# Nanobody mutants against a Staphylococcus DUF2922 domain

The starting nanobody covers an exposed strand and a neighbouring loop on a DUF2922 domain-containing protein from Staphylococcus. All structures and outcomes described here come from model predictions, not experiments.

Target sequence: MSKTLELIFLNAANKPVKLQIPDLTQDVSEESARNAMNTLLETNALNPTAGKPVAVKSAQIIEKETHIIF

Starting nanobody: QVQLQESGGGLVQAGGSLRLSCAASGRTSTIAATGWFRQAPGKEREFVAAISRRGDYTKYVDSVKGRFTISRDNSKNTVYLEMNSLKPEDTAVYYCGAFGLEPISDTTLYLRHYWGQGTQVTVSS

Here is the predicted structure of the unmutated complex.
Amino acid sequence: MSKTLELIFLNAANKPVKLQIPDLTQDVSEESARNAMNTLLETNALNPTAGKPVAVKSAQIIEKETHIIF
Amino acid sequence: QVQLQESGGGLVQAGGSLRLSCAASGRTSTIAATGWFRQAPGKEREFVAAISRRGDYTKYVDSVKGRFTISRDNSKNTVYLEMNSLKPEDTAVYYCGAFGLEPISDTTLYLRHYWGQGTQVTVSS
């Protein structure tokens, strides 16, 4: 199983923009996720083509499991 | 795509100093931050220090504040860790790590990690 932390922001057009952080090995608290997201906004670290983030929206963990049929 | 090469490790007595270097090559324009991590025998790799691509943001683990300084020379694509007042508990393999932000769509960035091979630092009492 692999876990990806997905941090979801809104840009100035109120559209979602995301940062995916793969290979998550420990639990993420709401406090730590919010702090990381606020730091990313403060430092202007993210420049997706759709427009840089201006607000925090949500954070989620994505788990993927693959079952080979053939 | 990005290769990192550490150098500058060695054996020093407690109270001594070392300067580590991390030279980056390849597609270095995708790097957003570069840092140093260390792993002592039987322990997990721990964060030591990081510096942003522009050099305007630095962060240190509390145990090295005031003793270690991270810096960069963008003309050489190289990040340095100046280690002063070394203690035996600083003994570890020191790894350079870089964090890139890769667009996977117009709306989504993907964080990639790049690691060097490590350089041994041994602090004797």
């Amino acid at each position: 199983m692999s876990k990806t932390l997905e941090l979801i922001f809104l840009n100035a057009a109120n559209k979602p923009v995301k940062l995916q952080i793969p290979d998550l090995t420990q639990d993420v608290s709401e406090e730590s996720a919010r702090n990381a997201m606020n730091t990313l906004l403060e430092t202007n670290a993210l420049n997706p083509t759709a427009g840089k983030p201006v607000a925090v929206k949500s954070a989620q963990i994505i788990e993927k499991e693959t079952h080979i049929i053939f | 795509q990005v290769q990192l090469q550490e150098s500058g490790g060695g054996l020093v007595q407690a109270g001594g100093s070392l300067r580590l270097s991390c030279a980056a090559s390849g597609r270095t324009s995708t790097i957003a931050a570069t840092g140093w991590f260390r792993q002592a025998p039987g322990k997990e790799r721990e964060f030591v220090a990081a510096i942003s691509r522009r050099g305007d943001y630095t962060k240190y683990v509390d145990s090295v504040k005031g003793r270690f300084t991270i810096s960069r020379d963008n003309s050489k694509n190289t990040v340095y860790l100046e280690m002063n007042s070394l203690k035996p508990e600083d003994t570890a393999v020191y790894y350079c790590g870089a964090f890139g932000l890769e667009p996977i769509s117009d709306t989504t960035l993907y964080l990639r990690h790049y690691w060097g091979q490590g350089t041994q630092v041994t602090v004797s009492s």

Numbering is sequential along each chain, with no antibody scheme applied. At the start, CDR3 carries the interface. Binder residues 107 to 111 run along the target strand, making backbone hydrogen bonds to its Lys18 and Gln20, while binder Leu101, Asp106 and Leu109 meet the target loop between Leu46 and Ala50.

Each mutant is built from, and compared with, the best design so far, called the parent sequence.

## 1. D106L/L109N

The D106L/L109N mutant is predicted to bind far less strongly than the parent sequence. No reliable pose emerges. In the parent, Asp106 makes backbone bonds to target Thr49 and Ala50, and Leu109 rests on target Leu46 and Pro48. A polar asparagine probably suits that nonpolar patch poorly, though either mutation could be responsible.

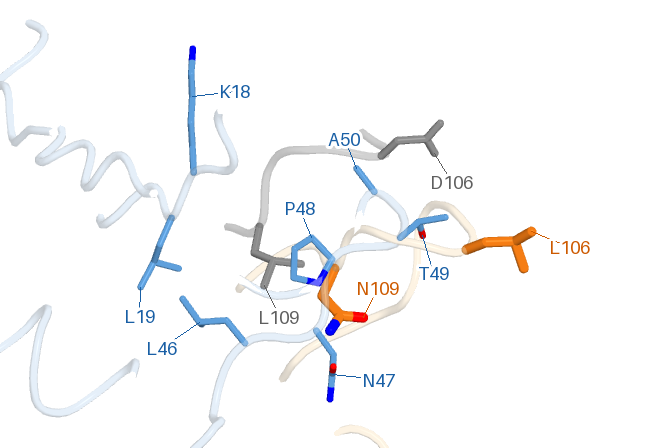
L109N and D106L laid onto the parent pose near target Leu46, Pro48 and Thr49, with old side chains gray, new ones orange and target residues blue. Throughout, dashed lines are the polar contacts of just the one model drawn; the text counts only contacts that most of the models share.

## 2. A33F/S52A/T107D/Y110I

A33F/S52A/T107D/Y110I gives a predicted gain in affinity and becomes the parent sequence. In CDR1, Ala33 has no steady contact, whereas Phe33 reaches target Leu40, Thr43 and Ala45. Ile110 keeps the contact with target Pro22 and adds Gln20. Asp107 contacts the strand as threonine does, and position 52 in CDR2 stays clear of the target.

Binder Tyr57 also gains target Thr39, and binder Leu101 gains target Leu19 and Ala45. Extra nonpolar burial around the phenyl ring is a plausible explanation, but no mutation is tested alone.

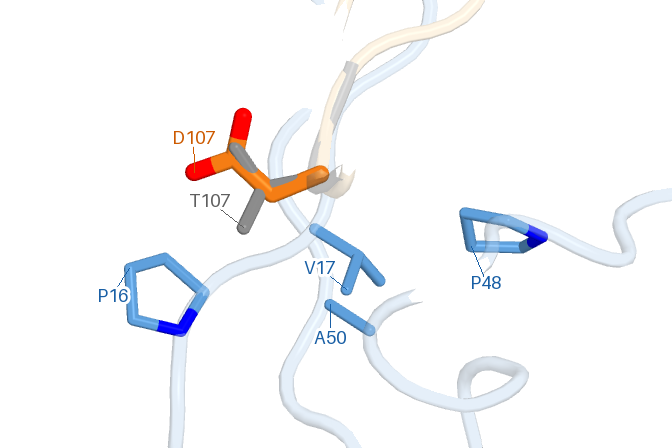
T107D beside target Pro16, Val17, Pro48 and Ala50.

## 3. F33N/D107L

For F33N/D107L, the computed consequence for complex formation is a loss. Asn33 holds none of the ring's contacts, and binder Tyr57 and Leu101 lose some packing too. Leu107 keeps the backbone bond to target Lys18 while exchanging target Val17 for Lys15 and Ala50. That new packing seems not to make up for the missing ring.

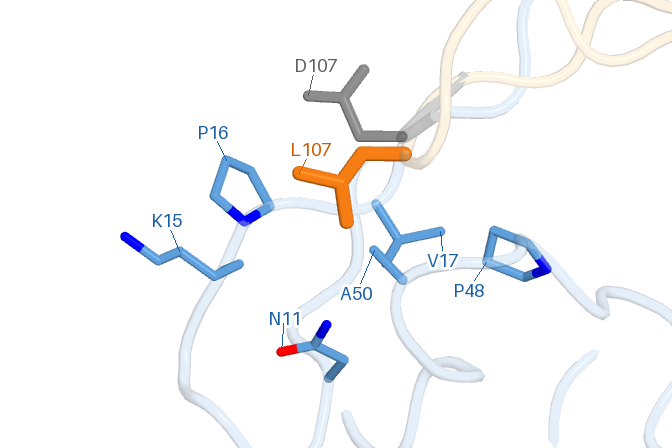
D107L among target Lys15, Val17 and Ala50.

## 4. D106A/D107L/L109E/I110E

With D106A/D107L/L109E/I110E built in, the target is expected to find the nanobody a much looser partner. The model cannot place it with confidence. The mutations remove both aspartates and put glutamates where the parent has hydrophobic side chains against target Leu46, Pro48 and Pro22. Burying charge may be costly here, but the individual effects cannot be separated.

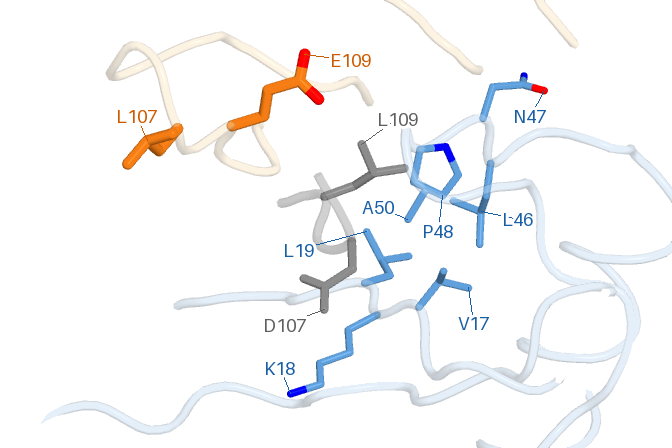
L109E and D107L laid onto the parent pose near target Val17, Leu46 and Pro48.

## 5. L109Y/H113V

The L109Y/H113V mutant binds better in the model, and both mutations carry forward. Like leucine, Tyr109 makes backbone bonds to target Lys18 and Gln20 and lies against Leu46 and Pro48. Position 113 in CDR3 has no steady contact as either residue. Binder Ala52 now meets target Thr43, while binder Asp106 lets go of target Thr49 and Ala50. The broader ring may cover the proline better, although the contacts alone do not explain the gain.

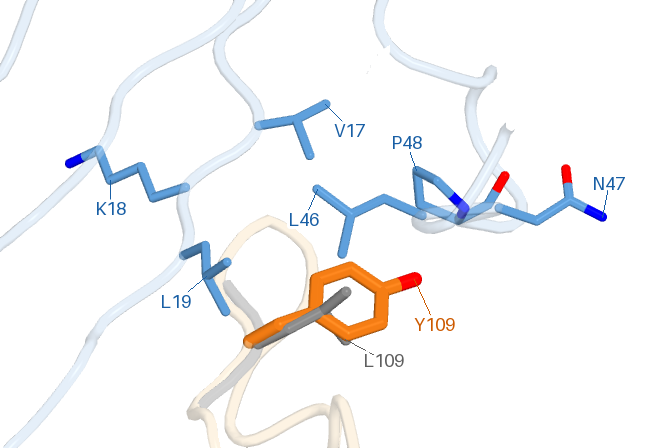
L109Y next to target Lys18, Leu46 and Pro48.

## 6. A52S/I110E

A52S/I110E has a roughly neutral influence on predicted binding, and the parent sequence is kept. Ser52 only grazes target Thr43, against which alanine packs. Glu110 retains target Pro22 but loses Gln20. Position 110 appears to tolerate a charge, perhaps because the carboxylate can stay in solvent.

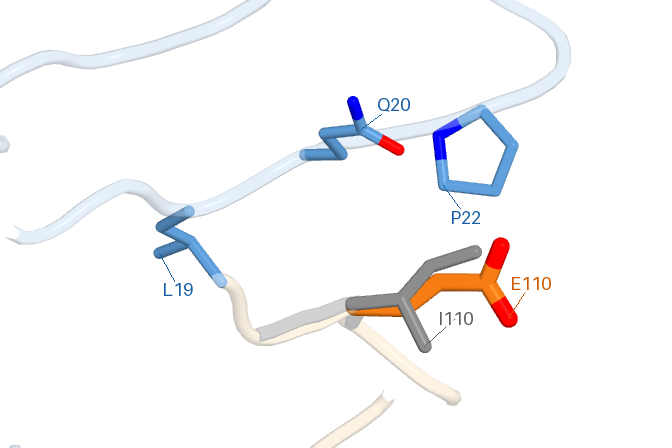
I110E beside target Gln20 and Pro22.

## 7. A32P/D107S/L111Y

The A32P/D107S/L111Y mutant is predicted to bind much more weakly than the parent sequence. Pro32 in CDR1 firms up a marginal contact with target Ala45. Ser107 keeps the backbone bond to target Lys18, and Tyr111, like leucine, bonds to target Gln20 and rests on Ile21. Binder Asp106 regains its bonds to the target loop, and binder Ala52 leaves target Thr43. These changes do not account for so large a drop; proline may strain CDR1, or tyrosine may fit poorly.

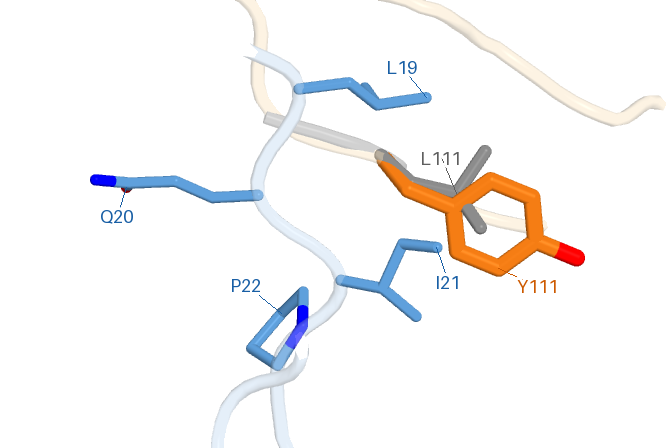
L111Y near target Gln20, Ile21 and Pro22.

## 8. A32I/A52Y/I104Q

A32I/A52Y/I104Q brings a large loss of predicted affinity. Ile32, like alanine, only brushes target Ala45. Tyr52 packs against that same residue in place of Thr43, and Gln104 in CDR3 gives up a faint contact with target Gln20. Binder Leu111 gains target Leu19, but binder Leu101 loses Leu19 and Ala45, and binder Ile110 loses Gln20. Added bulk near target Ala45 may disturb the surrounding packing.

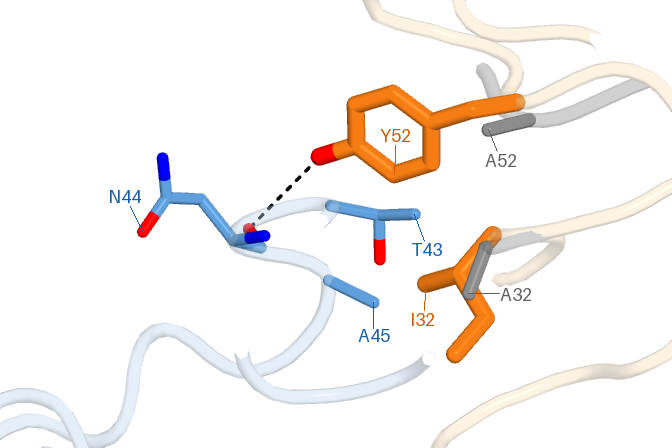
A52Y and A32I facing target Thr43, Asn44 and Ala45.

## 9. A32L/T108E/Y109F

For A32L/T108E/Y109F, the modelled effect on complex formation is a steep loss. Leu32 settles against target Ala45. Glu108 keeps target Lys18 but drops threonine's contact with Gln20. Phe109 preserves the tyrosine's contacts and adds target Val17. Binder Phe33, Ala52 and Leu101 all lose packing. This mutant shares a larger residue 32 with mutants 7 and 8, which suggests limited room there, though the lost hydroxyl or added charge could also matter.

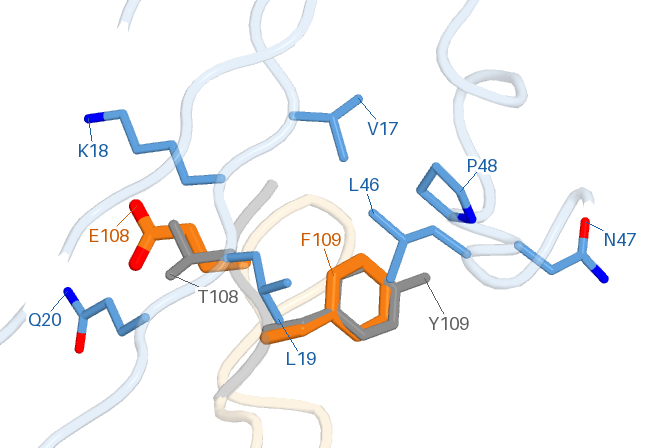
Y109F and T108E alongside target Val17, Lys18, Gln20 and Pro48.

## 10. F33V/Y57N/L101I

Given F33V/Y57N/L101I, the nanobody is expected to be a far looser partner for the target. Val33 and Asn57 make no steady contacts, whereas the parent's rings together cover target Thr39, Leu40, Thr43 and Ala45. Ile101 keeps target Leu46 but misses Leu19 and Ala45. The smaller side chains probably leave the helix face uncovered, and isoleucine, which branches closer to the backbone, may lack leucine's reach.

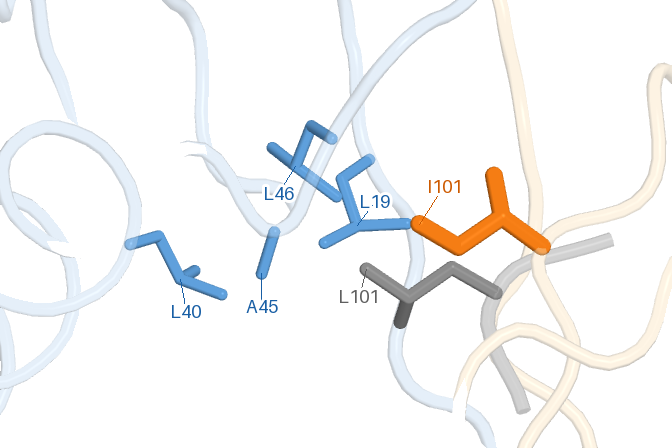
L101I near target Leu19, Ala45 and Leu46.

## 11. F33A/Y57S/T108I/Y109E

The F33A/Y57S/T108I/Y109E mutant binds worse in the model. Ala33 retains only target Ala45, and Ser57 leaves the helix to skim target Asn44 and Lys52. Ile108 packs as threonine does. Glu109 keeps the strand bonds and target Pro48, trading Leu46 for hydrogen bonds to Thr49. The pose shifts, bringing binder Phe47 onto target Glu42 and Thr43. Glutamate at 109 can therefore be accommodated, but the new contacts apparently do not repay the lost aromatic packing.

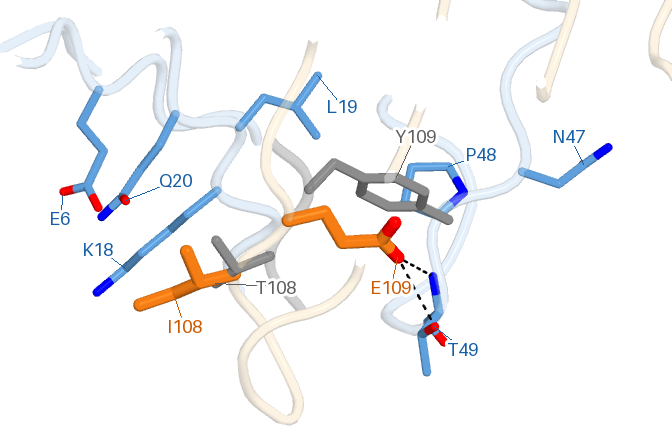
Y109E and T108I near target Lys18, Gln20, Pro48 and Thr49.

## 12. F33I/Y57W/I104Y/D107I

F33I/Y57W/I104Y/D107I disfavors binding in the prediction. Ile33 holds only target Thr43. Trp57 keeps target Thr39 and Thr43 and adds packing and a hydrogen bond with Glu42. Tyr104 has no steady contact, while Ile107 keeps the backbone bond and packs on target Pro16 and Lys18. These additions may be outweighed by the thinner coverage at position 33 and the loss of packing by binder Ala52 and Ile110.

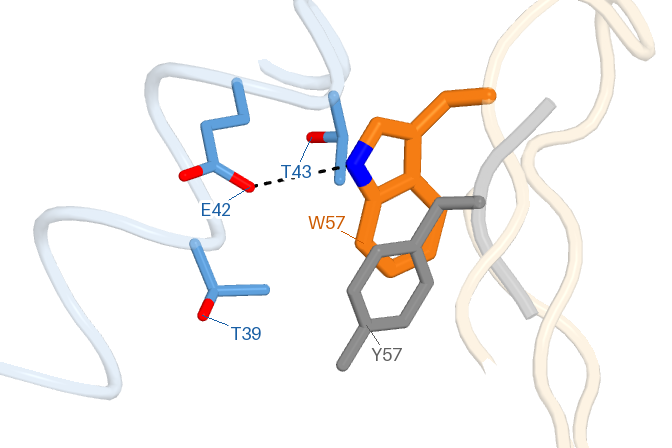
Y57W against target Thr39, Glu42 and Thr43.

## 13. T108D/Y109I/L111I

The T108D/Y109I/L111I mutant is predicted to bind far less strongly than the parent sequence. It has no dependable pose. All the mutations fall in the segment paired with the target strand, where the parent's side chains touch target Lys18, Gln20, Ile21, Leu46 and Pro48. Aspartate tends to disfavor strand structure, and the isoleucines change the shape of the packing face; either could upset the pairing.

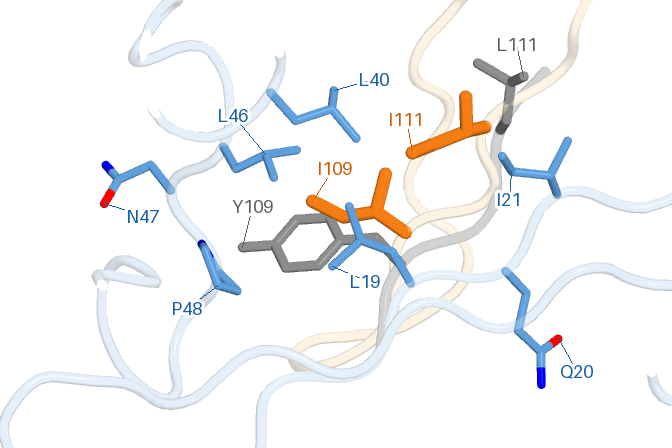
Y109I and L111I laid onto the parent pose near target Ile21, Leu46 and Pro48.

## 14. F33L/D107N

F33L/D107N leads to a sharp fall in computed affinity. Asn107 preserves the backbone bond to target Lys18, but Leu33 makes none of the ring's contacts. Binder Ala52, Tyr57 and Leu101 lose packing as well. Hydrophobicity alone seems insufficient at position 33, although removing the negative charge near target Lys18 may also contribute.

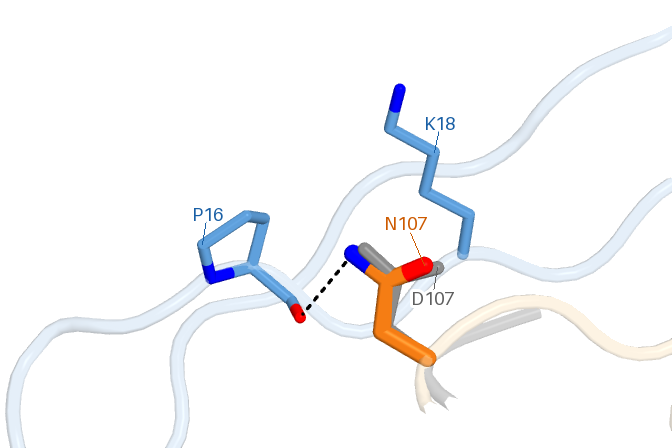
D107N beside target Pro16 and Lys18.

## 15. F33L/A52L/L101D/D107G

For F33L/A52L/L101D/D107G, the predicted result is a large loss in complex formation. No convincing pose is found. Besides removing the ring at 33, the mutations enlarge the residue facing target Thr43, introduce a charge where leucine meets target Leu19, Ala45 and Leu46, and put flexible glycine in the pairing segment. Any of these could be damaging.

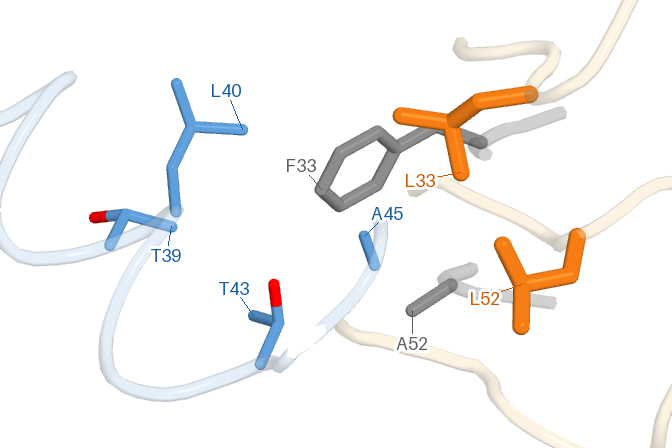
F33L and A52L laid onto the parent pose near target Leu40, Thr43 and Ala45.

## 16. F33A/D107L/Y109E

With F33A/D107L/Y109E, the target is expected to find the nanobody a looser partner. As in mutant 11, Ala33 keeps only target Ala45, Glu109 swaps target Leu46 for hydrogen bonds to Thr49, and the pose shifts to engage binder Phe47. Leu107 keeps its backbone bond. Binder Tyr57 leaves the helix and bonds to target Asn44. Again, the new polar contacts seem not to replace the rings at 33 and 109.

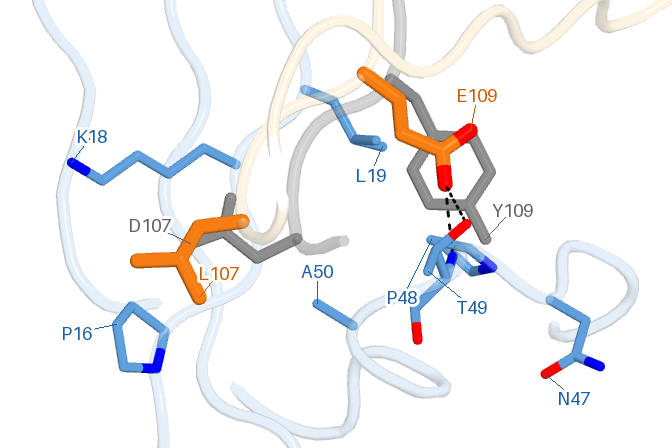
Y109E and D107L near target Lys18, Pro48 and Thr49.

## 17. F33N/L101I

The F33N/L101I mutant binds much worse in the model. Asn33 has no steady contact, Ile101 keeps only target Leu46, and binder Ala52 and Tyr57 come off the helix. Mutant 3 also carries F33N but retains Leu101 and falls less far. That hints at a preference for leucine, although the two mutants also differ at 107.

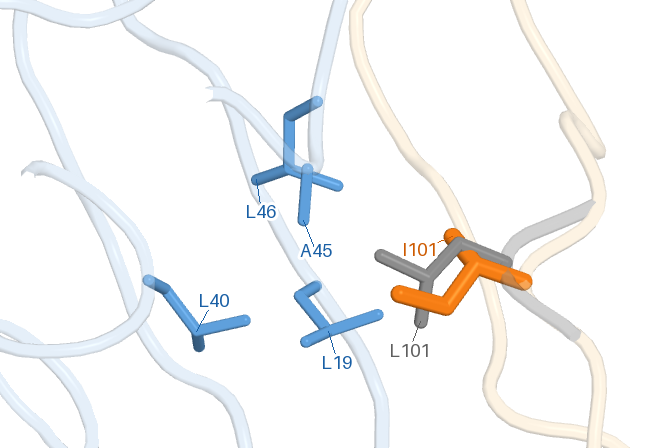
L101I among target Leu19, Leu40, Ala45 and Leu46.

## 18. G55P/K59N/P103D

G55P/K59N/P103D favors binding in the prediction and becomes the parent sequence. None of the replaced residues has a steady target contact. In CDR2, Pro55 now grazes target Asn47, and Asn59 hydrogen-bonds to the backbone of target Glu42 and Thr43. Asp103 in CDR3 bonds to target Thr49.

The pose shifts: binder Phe33 exchanges target Leu40 for Leu46, and framework Phe37 covers target Thr39 and Thr43 as binder Ala52 and Tyr57 give up those contacts. Backbone carbonyls at the end of a helix often lack partners, so the asparagine amide plausibly helps, but the gain belongs to the mutations together.

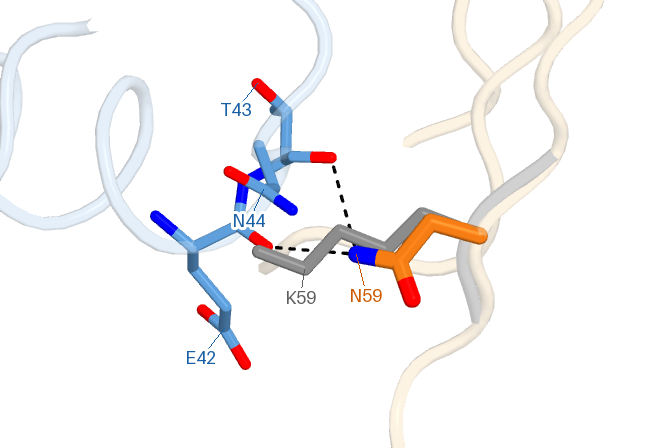
K59N near target Glu42, Thr43 and Asn44, with the old binder laid onto the new pose.

## The resulting design

Mutant 18 is the best overall, with a confidently modelled interface and far better predicted binding than the start. It carries A33F/S52A/G55P/K59N/P103D/T107D/L109Y/Y110I/H113V.

Final sequence: QVQLQESGGGLVQAGGSLRLSCAASGRTSTIAFTGWFRQAPGKEREFVAAIARRPDYTNYVDSVKGRFTISRDNSKNTVYLEMNSLKPEDTAVYYCGAFGLEDISDDTYILRVYWGQGTQVTVSS

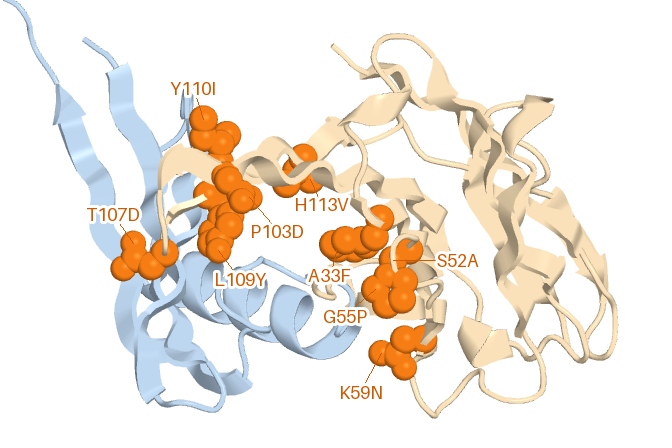
The final complex, with the target pale blue, the binder pale orange and side chains that differ from the start as orange spheres.

## What this target wants from a binder

The predictions favor a CDR3 segment whose backbone pairs with target Lys18 and Gln20 through binder positions 107, 109 and 111. Tyr109 covers target Val17, Leu19, Pro48 and Ala50, and its bonds to the backbone of target Thr49 and Ala50 make use of the polar loop. Leu111 meets target Leu19, Ile21 and Leu40, and Leu101 meets Leu46 and Pro48. Thr108 and Ile110 lie along the strand, with 110 apparently tolerant of charge.

Around the target helix, the predictions favor aromatic coverage from binder Phe33, Phe37, Phe47 and Phe99, with Tyr57 on the adjoining loop. Short polar side chains, binder Asn59 and Asp103, supply hydrogen bonds to the helix end and target Thr49.

They disfavor giving up the ring at 33, enlarging Ala32, putting bulk at 52, replacing Leu101 or Leu111, and placing asparagine or glutamate at 109. Each of these is tested only alongside other mutations, so the cautions are inferences, best supported at position 33.